# Shaping a nanobody against a thioredoxin fold protein

The surface this nanobody covers combines one face of a helix, the neighbouring strands and nearby loops, and it mixes hydrophobic side chains with charged ones. It belongs to a thioredoxin fold domain-containing protein from Flavobacteriaceae.

Target sequence: MSTSRLWKIVISLCVLCALSFAPHKDLDSKYTLILFEGSDWCMNCIRFEKNVLSSTYVKYFFSQEDIEVERIDFPQKKKLKQEIKDYNAKVAEEYDFKGIFPTILLINNSTDKVITLEYHDQSPADFVSQIKSNLSK

Starting nanobody: QLQLVESGGGLVQAGGSLRLSCTASGRTLTMGWFRQGPGKEREFVALIRWNIDFTYYADSVKGRFTISRDNAKNTLYLQMNSLKSEDTAVYYCAAGSLINIEAERYQYWGKGTRVTVSS

Structure prediction before any mutation:
């Protein structure tokens, strides 16, 4: 194996890295948590918001792990603009939402892997443990 | 920091066409166009996700505008056809990590490019 072949491989890899990464930064959050909810009728969703997502512990963990929350709301009493309703329906179609409330998806924004998280009235700490367990796999 | 640079704005007669470009220094999950007309609040125009074939348009531009992108060049386009005086605005390129039509959900913004549609 000649030294010129190794030199060309090293230069090619450096050029590829420079072309791929040097002129841009990936400034997306590492993860997106999509919450399909019914904010004014779904009691499990209301408890999840109140007891878990509002928790200082969970907010701090989300900040540290670079997790952004996107709420896709399907209210029954609250009036949404038609534009918002149509958009939410398109997102639901995109993620194959089955109409089970709440549905909690954790998306790795670099790999597009989607993990379904479960809420069963567990504590904020237990919910965070579920996330940590899935991130370590 | 992600940088967004719009170009392609200008003066065009009603019924005409114009293509806007937005070159990004990096990649985000969602890119889109917003606009702000004289004396109006900023409004959503169109969005596209880079990793799937998903686009969405405001009703006011549907059928007349087409959003697209060239992922190799990190460039977002807005093809504007059948322009109307109501389309006169500063057009902003925006980028964010979430799928949303609400401007406050976008983290990165260009400085804008002015489009003037004359009658």
């Amino acid at each position: 194996m000649s030294t010129s072949r190794l030199w060309k491989i090293v230069i090619s890899l450096c050029v590829l890295c420079a072309l791929s990464f040097a002129p841009h930064k990936d400034l997306d959050s590492k993860y997106t948590l999509i919450l399909f909810e019914g904010s004014d009728w779904c009691m499990n969703c209301i408890r999840f918001e109140k007891n878990v997502l509002s928790s200082t512990y969970v907010k701090y963990f989300f900040s540290q792990e670079d997790i952004e929350v996107e709420r896709i709301d399907f209210p029954q009493k609250k009036k949404l603009k038609q534009e918002i309703k149509d958009y939410n329906a398109k997102v639901a179609e995109e993620y194959d939402f089955k109409g089970i409330f709440p549905t909690i998806l954790l998306i790795n924004n670099s790999t597009d892997k989607v993990i379904t998280l479960e809420y069963h009235d567990q504590s904020p700490a237990d919910f965070v443990s579920q996330i940590k367990s899935n991130l370590s796999k | 920091q992600l940088q967004l640079v719009e170009s392609g704005g200008g003066l065009v007669q009603a019924g005409g066409s114009l293509r806007l470009s937005c070159t990004a220094s990096g990649r985000t999950l969602t890119m889109g166009w917003f606009r702000q007309g004289p004396g109006k609040e900023r409004e959503f125009v169109a969005l596209i996700r880079w990793n799937i074939d998903f686009t969405y348009y405001a009703d006011s531009v549907k059928g007349r505008f087409t959003i697209s992108r060239d992922n190799a060049k990190n460039t977002l386009y807005l093809q504007m056809n059948s322009l109307k005086s109501e389309d006169t605005a500063v057009y902003y390129c925006a980028a964010g990590s979430l799928i949303n039509i609400e401007a406050e959900r976008y983290q990165y913004w260009g400085k804008g490019t002015r489009v003037t549609v004359s009658s």

Residues are numbered sequentially along each chain, without an antibody numbering scheme. All structures and binding effects here are computed estimates that only experiments could confirm.

## The binder's CDR3 and CDR2 loops

The first trial swaps the binder's asparagine 100 to aspartate, in CDR3. The starting design cannot be placed reliably on the target, so Asn100 has no known partners. The swap is predicted to weaken binding. The variant's placement is also uncertain, so contacts cannot explain why.

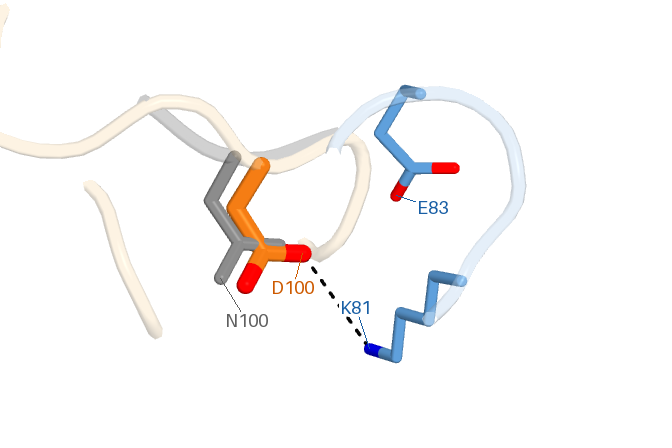
Asparagine 100 to aspartate near target Lys81 and Glu83, with the old binder overlaid on the new pose (old side chain gray, new one orange, target residues blue). Here and below, any dashes link polar atoms that lie close in one sampled model; only those that persist from model to model count as bonds in the text.

Again from the starting design, the next trial changes arginine 49 to tyrosine at the beginning of CDR2, where the contacts are equally unknown. This variant is expected to be a weaker binder. It too lacks a dependable pose, leaving the cause open.

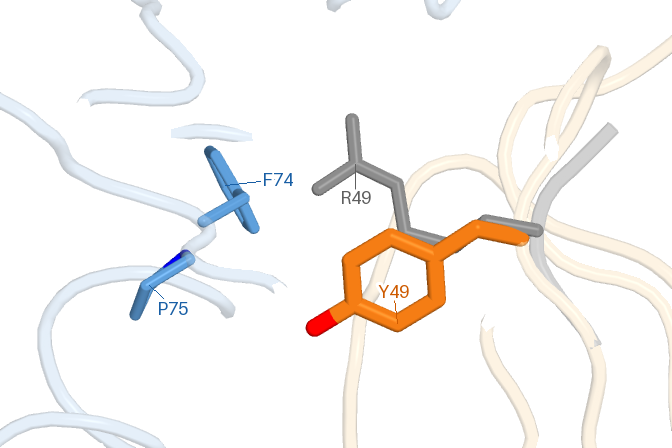
Arginine 49 to tyrosine near target Phe74 and Pro75, with the old binder overlaid on the new pose.

Near the base of CDR3, glycine 96 to threonine replaces another residue with no assignable partners. The swap is predicted to be helpful, and the variant becomes the best design so far. The binder now has a defined pose, although Thr96 makes no consistent contact with the target. Because a β-branched residue restricts the backbone much more than glycine does, it may act by steadying the loop.

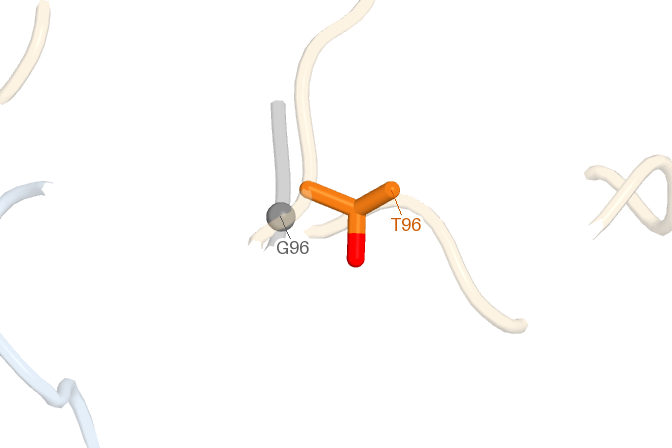
Glycine 96 to threonine, with no target residue close enough to draw.

With Thr96 in place, a trial changes asparagine 100 to threonine. The asparagine has a backbone hydrogen bond with target Tyr87. Binding is predicted to stay about the same, and the swap is not kept. Threonine preserves that bond, as suits an interaction through the main chain. Binder Arg27 also gains a backbone hydrogen bond with target Lys25, to no evident benefit.

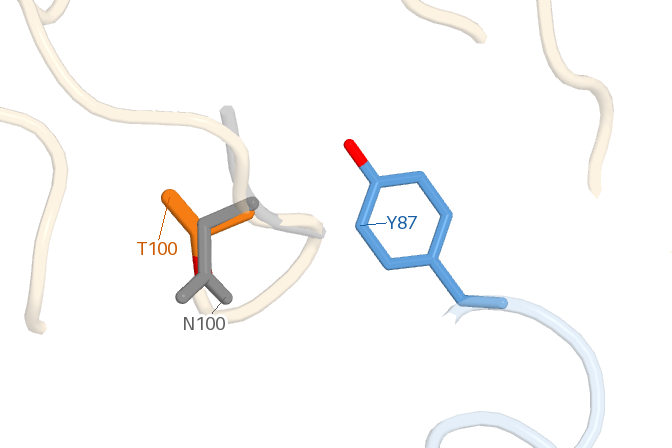
Asparagine 100 to threonine beside target Tyr87.

## CDR1 and the target's loop

The binder's Arg27 only grazes target Leu27 and Asp28. Swapping arginine 27 to tyrosine is predicted to be very damaging, and the variant has no reliable placement. Losing a positive charge near Asp28 may matter, or the rigid ring may fit poorly, but such faint contacts do not account for so large an effect.

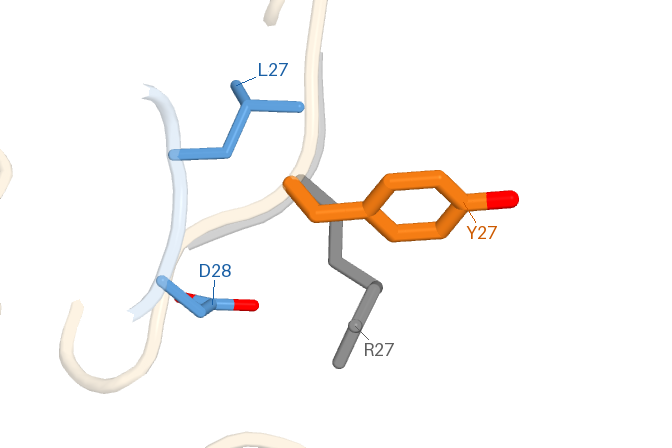
Arginine 27 to tyrosine near target Leu27 and Asp28, with the variant overlaid on the earlier pose.

## Where the strands meet the helix

One trial combines three swaps: asparagine 51 to serine, aspartate 53 to glycine and isoleucine 99 to tryptophan. Beforehand, binder Asn51 rests against target Asp112, and Asp53 brushes target Glu94. Binder Ile99 lies against target Glu70 and Tyr87, with a backbone hydrogen bond to the glutamate. Together the swaps are predicted to strengthen binding, and all three are carried forward.

Ser51 now forms a hydrogen bond with Asp112, while Gly53 has no lasting partner. Trp99 keeps the backbone bond and spreads across target Ile34, Glu70, Val91 and Tyr95. Its large ring plausibly fills a hydrophobic pocket between strands and helix, and removing Asp53 may ease repulsion from Glu94. This trial alone cannot divide the credit.

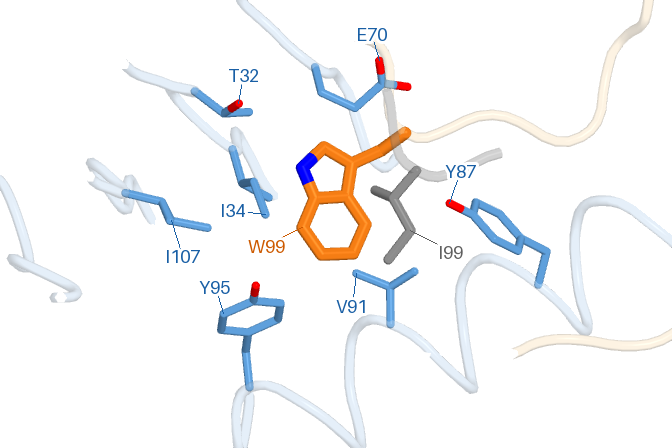
Isoleucine 99 to tryptophan among target residues including Ile34, Glu70, Tyr87, Val91 and Tyr95.

Asparagine 100 to threonine is tried again on this new background, where Asn100 still has its backbone bond with target Tyr87. This time the swap is predicted to be advantageous, and it is kept. The bond persists, and binder Arg105 gains a salt bridge with target Glu70. Threonine may adjust the loop in a way that pays off only alongside the preceding swaps, which shows why a neutral swap can deserve a second test.

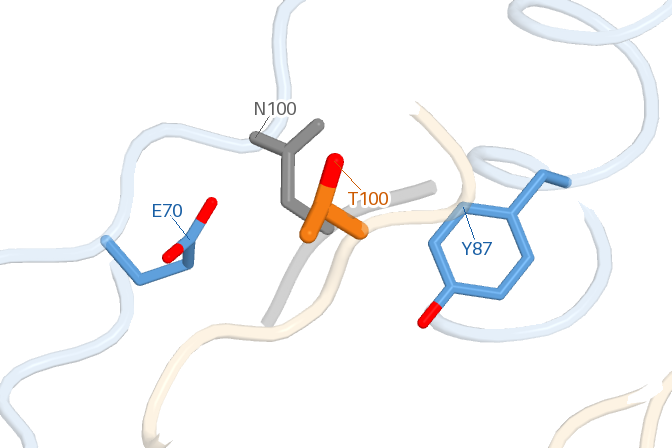
Asparagine 100 to threonine with target Glu70 and Tyr87.

The next trial returns tryptophan 99 to isoleucine, removing the ring that contacts target Ile34, Glu70, Val91 and Tyr95. The result is expected to be a weaker binder, so Trp99 stays. The pose shifts, and Ile99 meets target Glu83, Ile84 and Tyr87 instead. Binder Arg27 and Arg49 gain contacts, but Leu2 and Leu29 lose their hold on target Leu27 and Asp28, respectively. This reversal isolates a contribution from tryptophan, whose bulk probably anchors the binder.

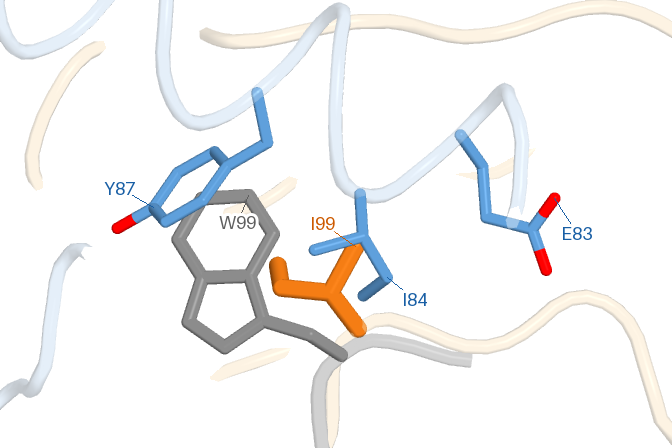
Tryptophan 99 to isoleucine near target Glu83, Ile84 and Tyr87, with the old binder overlaid on the new pose.

In CDR2, serine 51 to arginine replaces the residue that hydrogen bonds with target Asp112. The swap is predicted to weaken binding sharply, and no trustworthy pose remains. Although arginine could pair with aspartate in principle, there is probably too little room for it at a site that accommodates serine or asparagine.

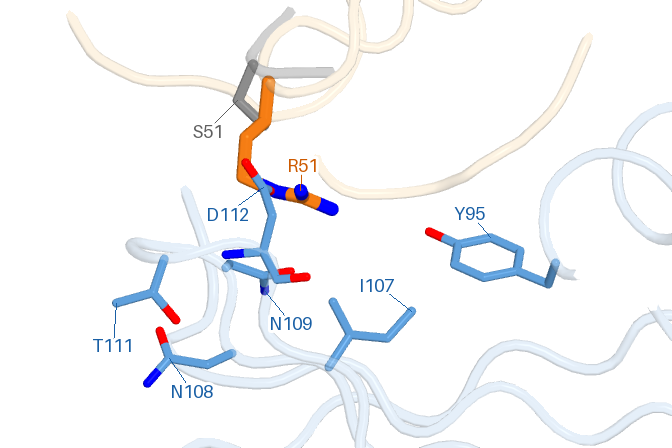
Serine 51 to arginine near target Tyr95, Ile107, Asn109 and Asp112, with the variant overlaid on the earlier pose.

## CDR3 across the helix and the acidic strand

Binder Glu102 leans on Ile84 of the target's helix. Changing glutamate 102 to valine is predicted to be harmful. Valine still touches Ile84, so the contacts offer no clear explanation. A hydrophobic neighbour is evidently not reason enough to remove a charge.

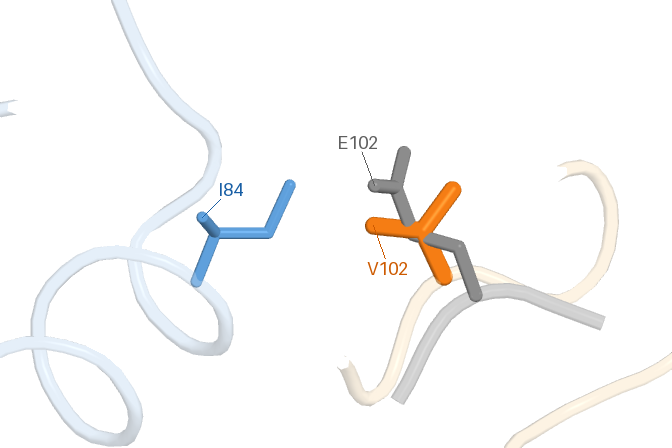
Glutamate 102 to valine beside target Ile84.

On the strand side, leucine 98 to glycine removes a binder side chain that presses against target Glu68. This variant is expected to be a much stronger binder and becomes the best design so far. Gly98 only skims target Glu68 and Glu70. The leucine may have crowded an acidic group that prefers water or polar partners, or glycine may allow a backbone shape that seats neighbouring Trp99 better.

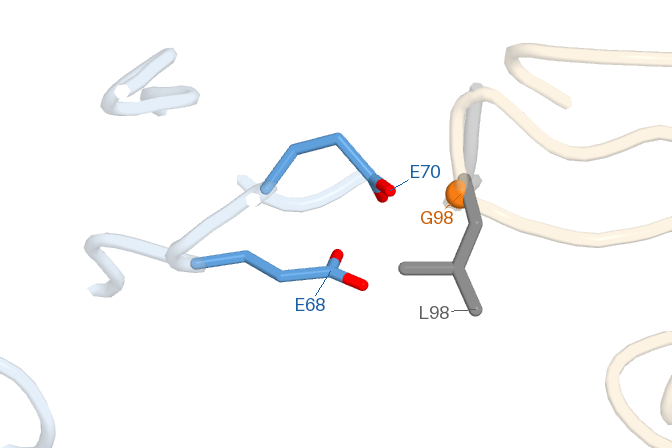
Leucine 98 to glycine beside target Glu68 and Glu70.

Next door, serine 97 to asparagine alters a binder residue that hydrogen bonds with target Glu68. The swap is predicted to be tolerated but brings no gain, so Ser97 remains. Asparagine gives up the bond and rests against target Asp28 and Glu68, perhaps an even trade.

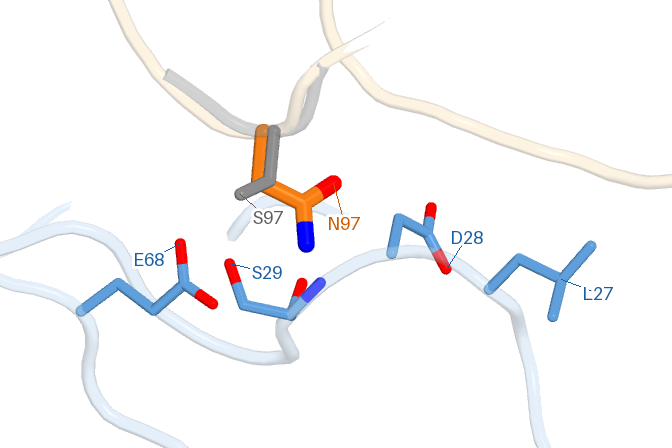
Serine 97 to asparagine near target Leu27, Asp28, Ser29 and Glu68.

Another trial changes tryptophan 99 to arginine, where the ring sits among target Ile34, Glu70, Val91 and Tyr95. The swap is predicted to weaken binding. Arginine reaches the same residues, keeps the backbone bond, and even adds a salt bridge to Glu70 and a hydrogen bond to Tyr95. However, the pose shifts. Binder Arg49 gains a salt bridge with target Glu94, while binder Phe54 leaves target Tyr87 and Val91, and binder Leu29 leaves target Asn109. The new polar bonds probably cannot repay those losses and the cost of putting a charge in a largely hydrophobic pocket.

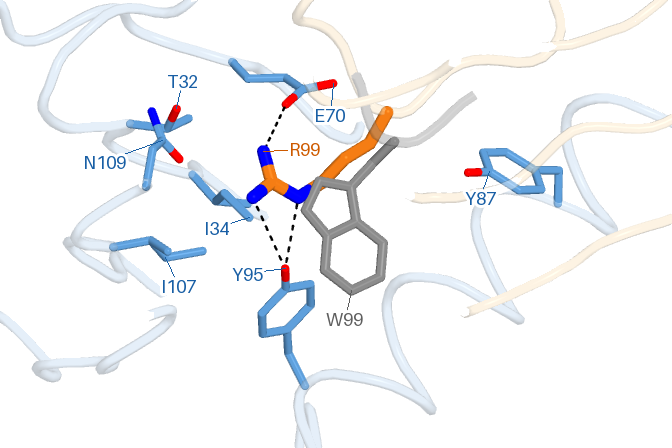
Tryptophan 99 to arginine among target residues including Ile34, Glu70, Tyr87 and Tyr95.

A combined trial makes three swaps: isoleucine 52 to leucine, glycine 98 to leucine and glutamate 102 to alanine. Binder Ile52 contacts target Glu94 and Asp112, Gly98 lightly touches target Glu68 and Glu70, and Glu102 meets target Ile84. The set is predicted to be highly damaging and is dropped.

Leu52 retains only Asp112, Leu98 presses on Glu68 again, and Ala102 has no stable partner. Binder Trp99 also loses its backbone bond to target Glu70. The earlier single swap at position 98 suggests that restoring leucine is part of the problem, but the effects of the other two cannot be separated.

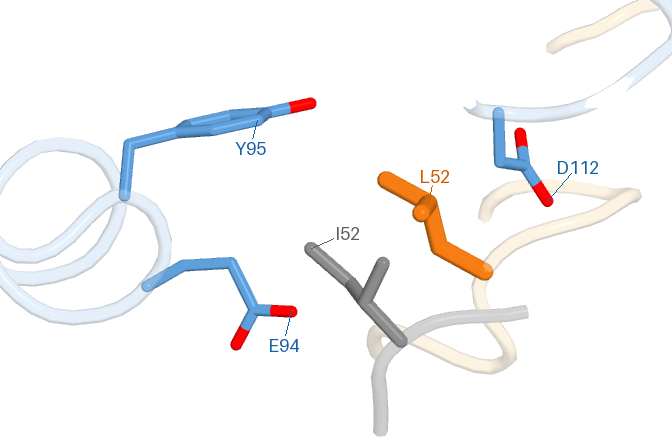
Isoleucine 52 to leucine near target Glu94, Tyr95 and Asp112.

Binder Ile101 nestles against Glu83, Ile84 and Tyr87 on the target's helix. Swapping isoleucine 101 to tryptophan is predicted to weaken binding greatly, and the variant cannot be positioned with confidence. The ring that suits position 99 is probably too bulky for this helix surface.

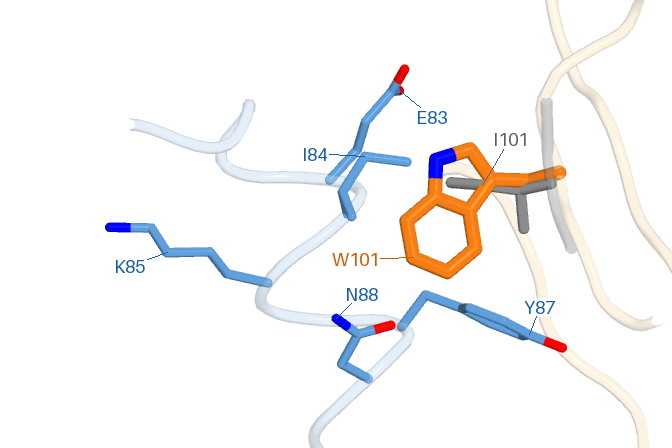
Isoleucine 101 to tryptophan near target Glu83, Ile84 and Tyr87, with the variant overlaid on the earlier pose.

## The whole interface

The best design overall carries six swaps, giving it Ser51, Gly53, Thr96, Gly98, Trp99 and Thr100. Its interface is modelled with confidence, and it is expected to be a much stronger binder than the starting design.

Final nanobody: QLQLVESGGGLVQAGGSLRLSCTASGRTLTMGWFRQGPGKEREFVALIRWSIGFTYYADSVKGRFTISRDNAKNTLYLQMNSLKSEDTAVYYCAATSGWTIEAERYQYWGKGTRVTVSS

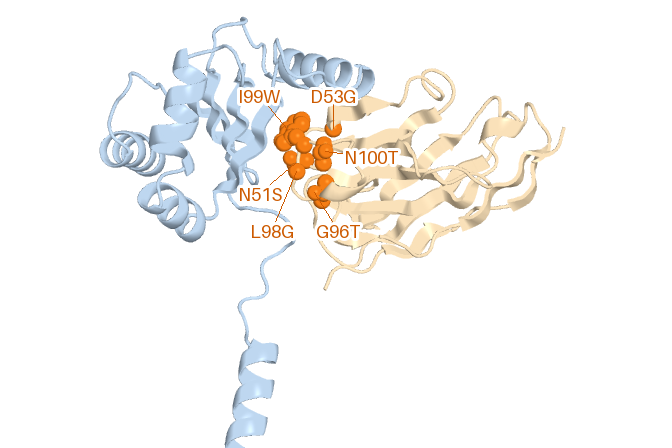
The final complex, with the target pale blue, the binder pale orange and the side chains that differ from the start as orange spheres.

The predictions favor an interface built around CDR3. Its anchor is a large aromatic side chain, Trp99, set among target Ile34, Val91 and Tyr95 and held by a backbone bond to Glu70. Around it they favor glycine at 98, threonine at 96 and, in this background, threonine at 100. Position 97 accepts either small polar residue tried. Binder Ile101 and Glu102 lie against the helix, while Arg105 pairs with target Glu70.

In CDR2, the models support a small hydrogen-bonding residue at 51 facing target Asp112, with Ile52 alongside. The binder's aromatic Phe54 and Tyr56 cover the helix around target Tyr87 and Lys90, although neither is varied here. In CDR1, they favor keeping Arg27, which forms a salt bridge with target Asp28 in the final model, while binder Leu29 holds the same loop.

The predictions argue against bulky replacements at binder positions 51 and 101, leucine at 98, isoleucine or arginine at 99, tyrosine at 27 and valine at 102. On this surface, a side chain that fits its space is predicted to matter more than one that simply offers another contact or an opposite charge.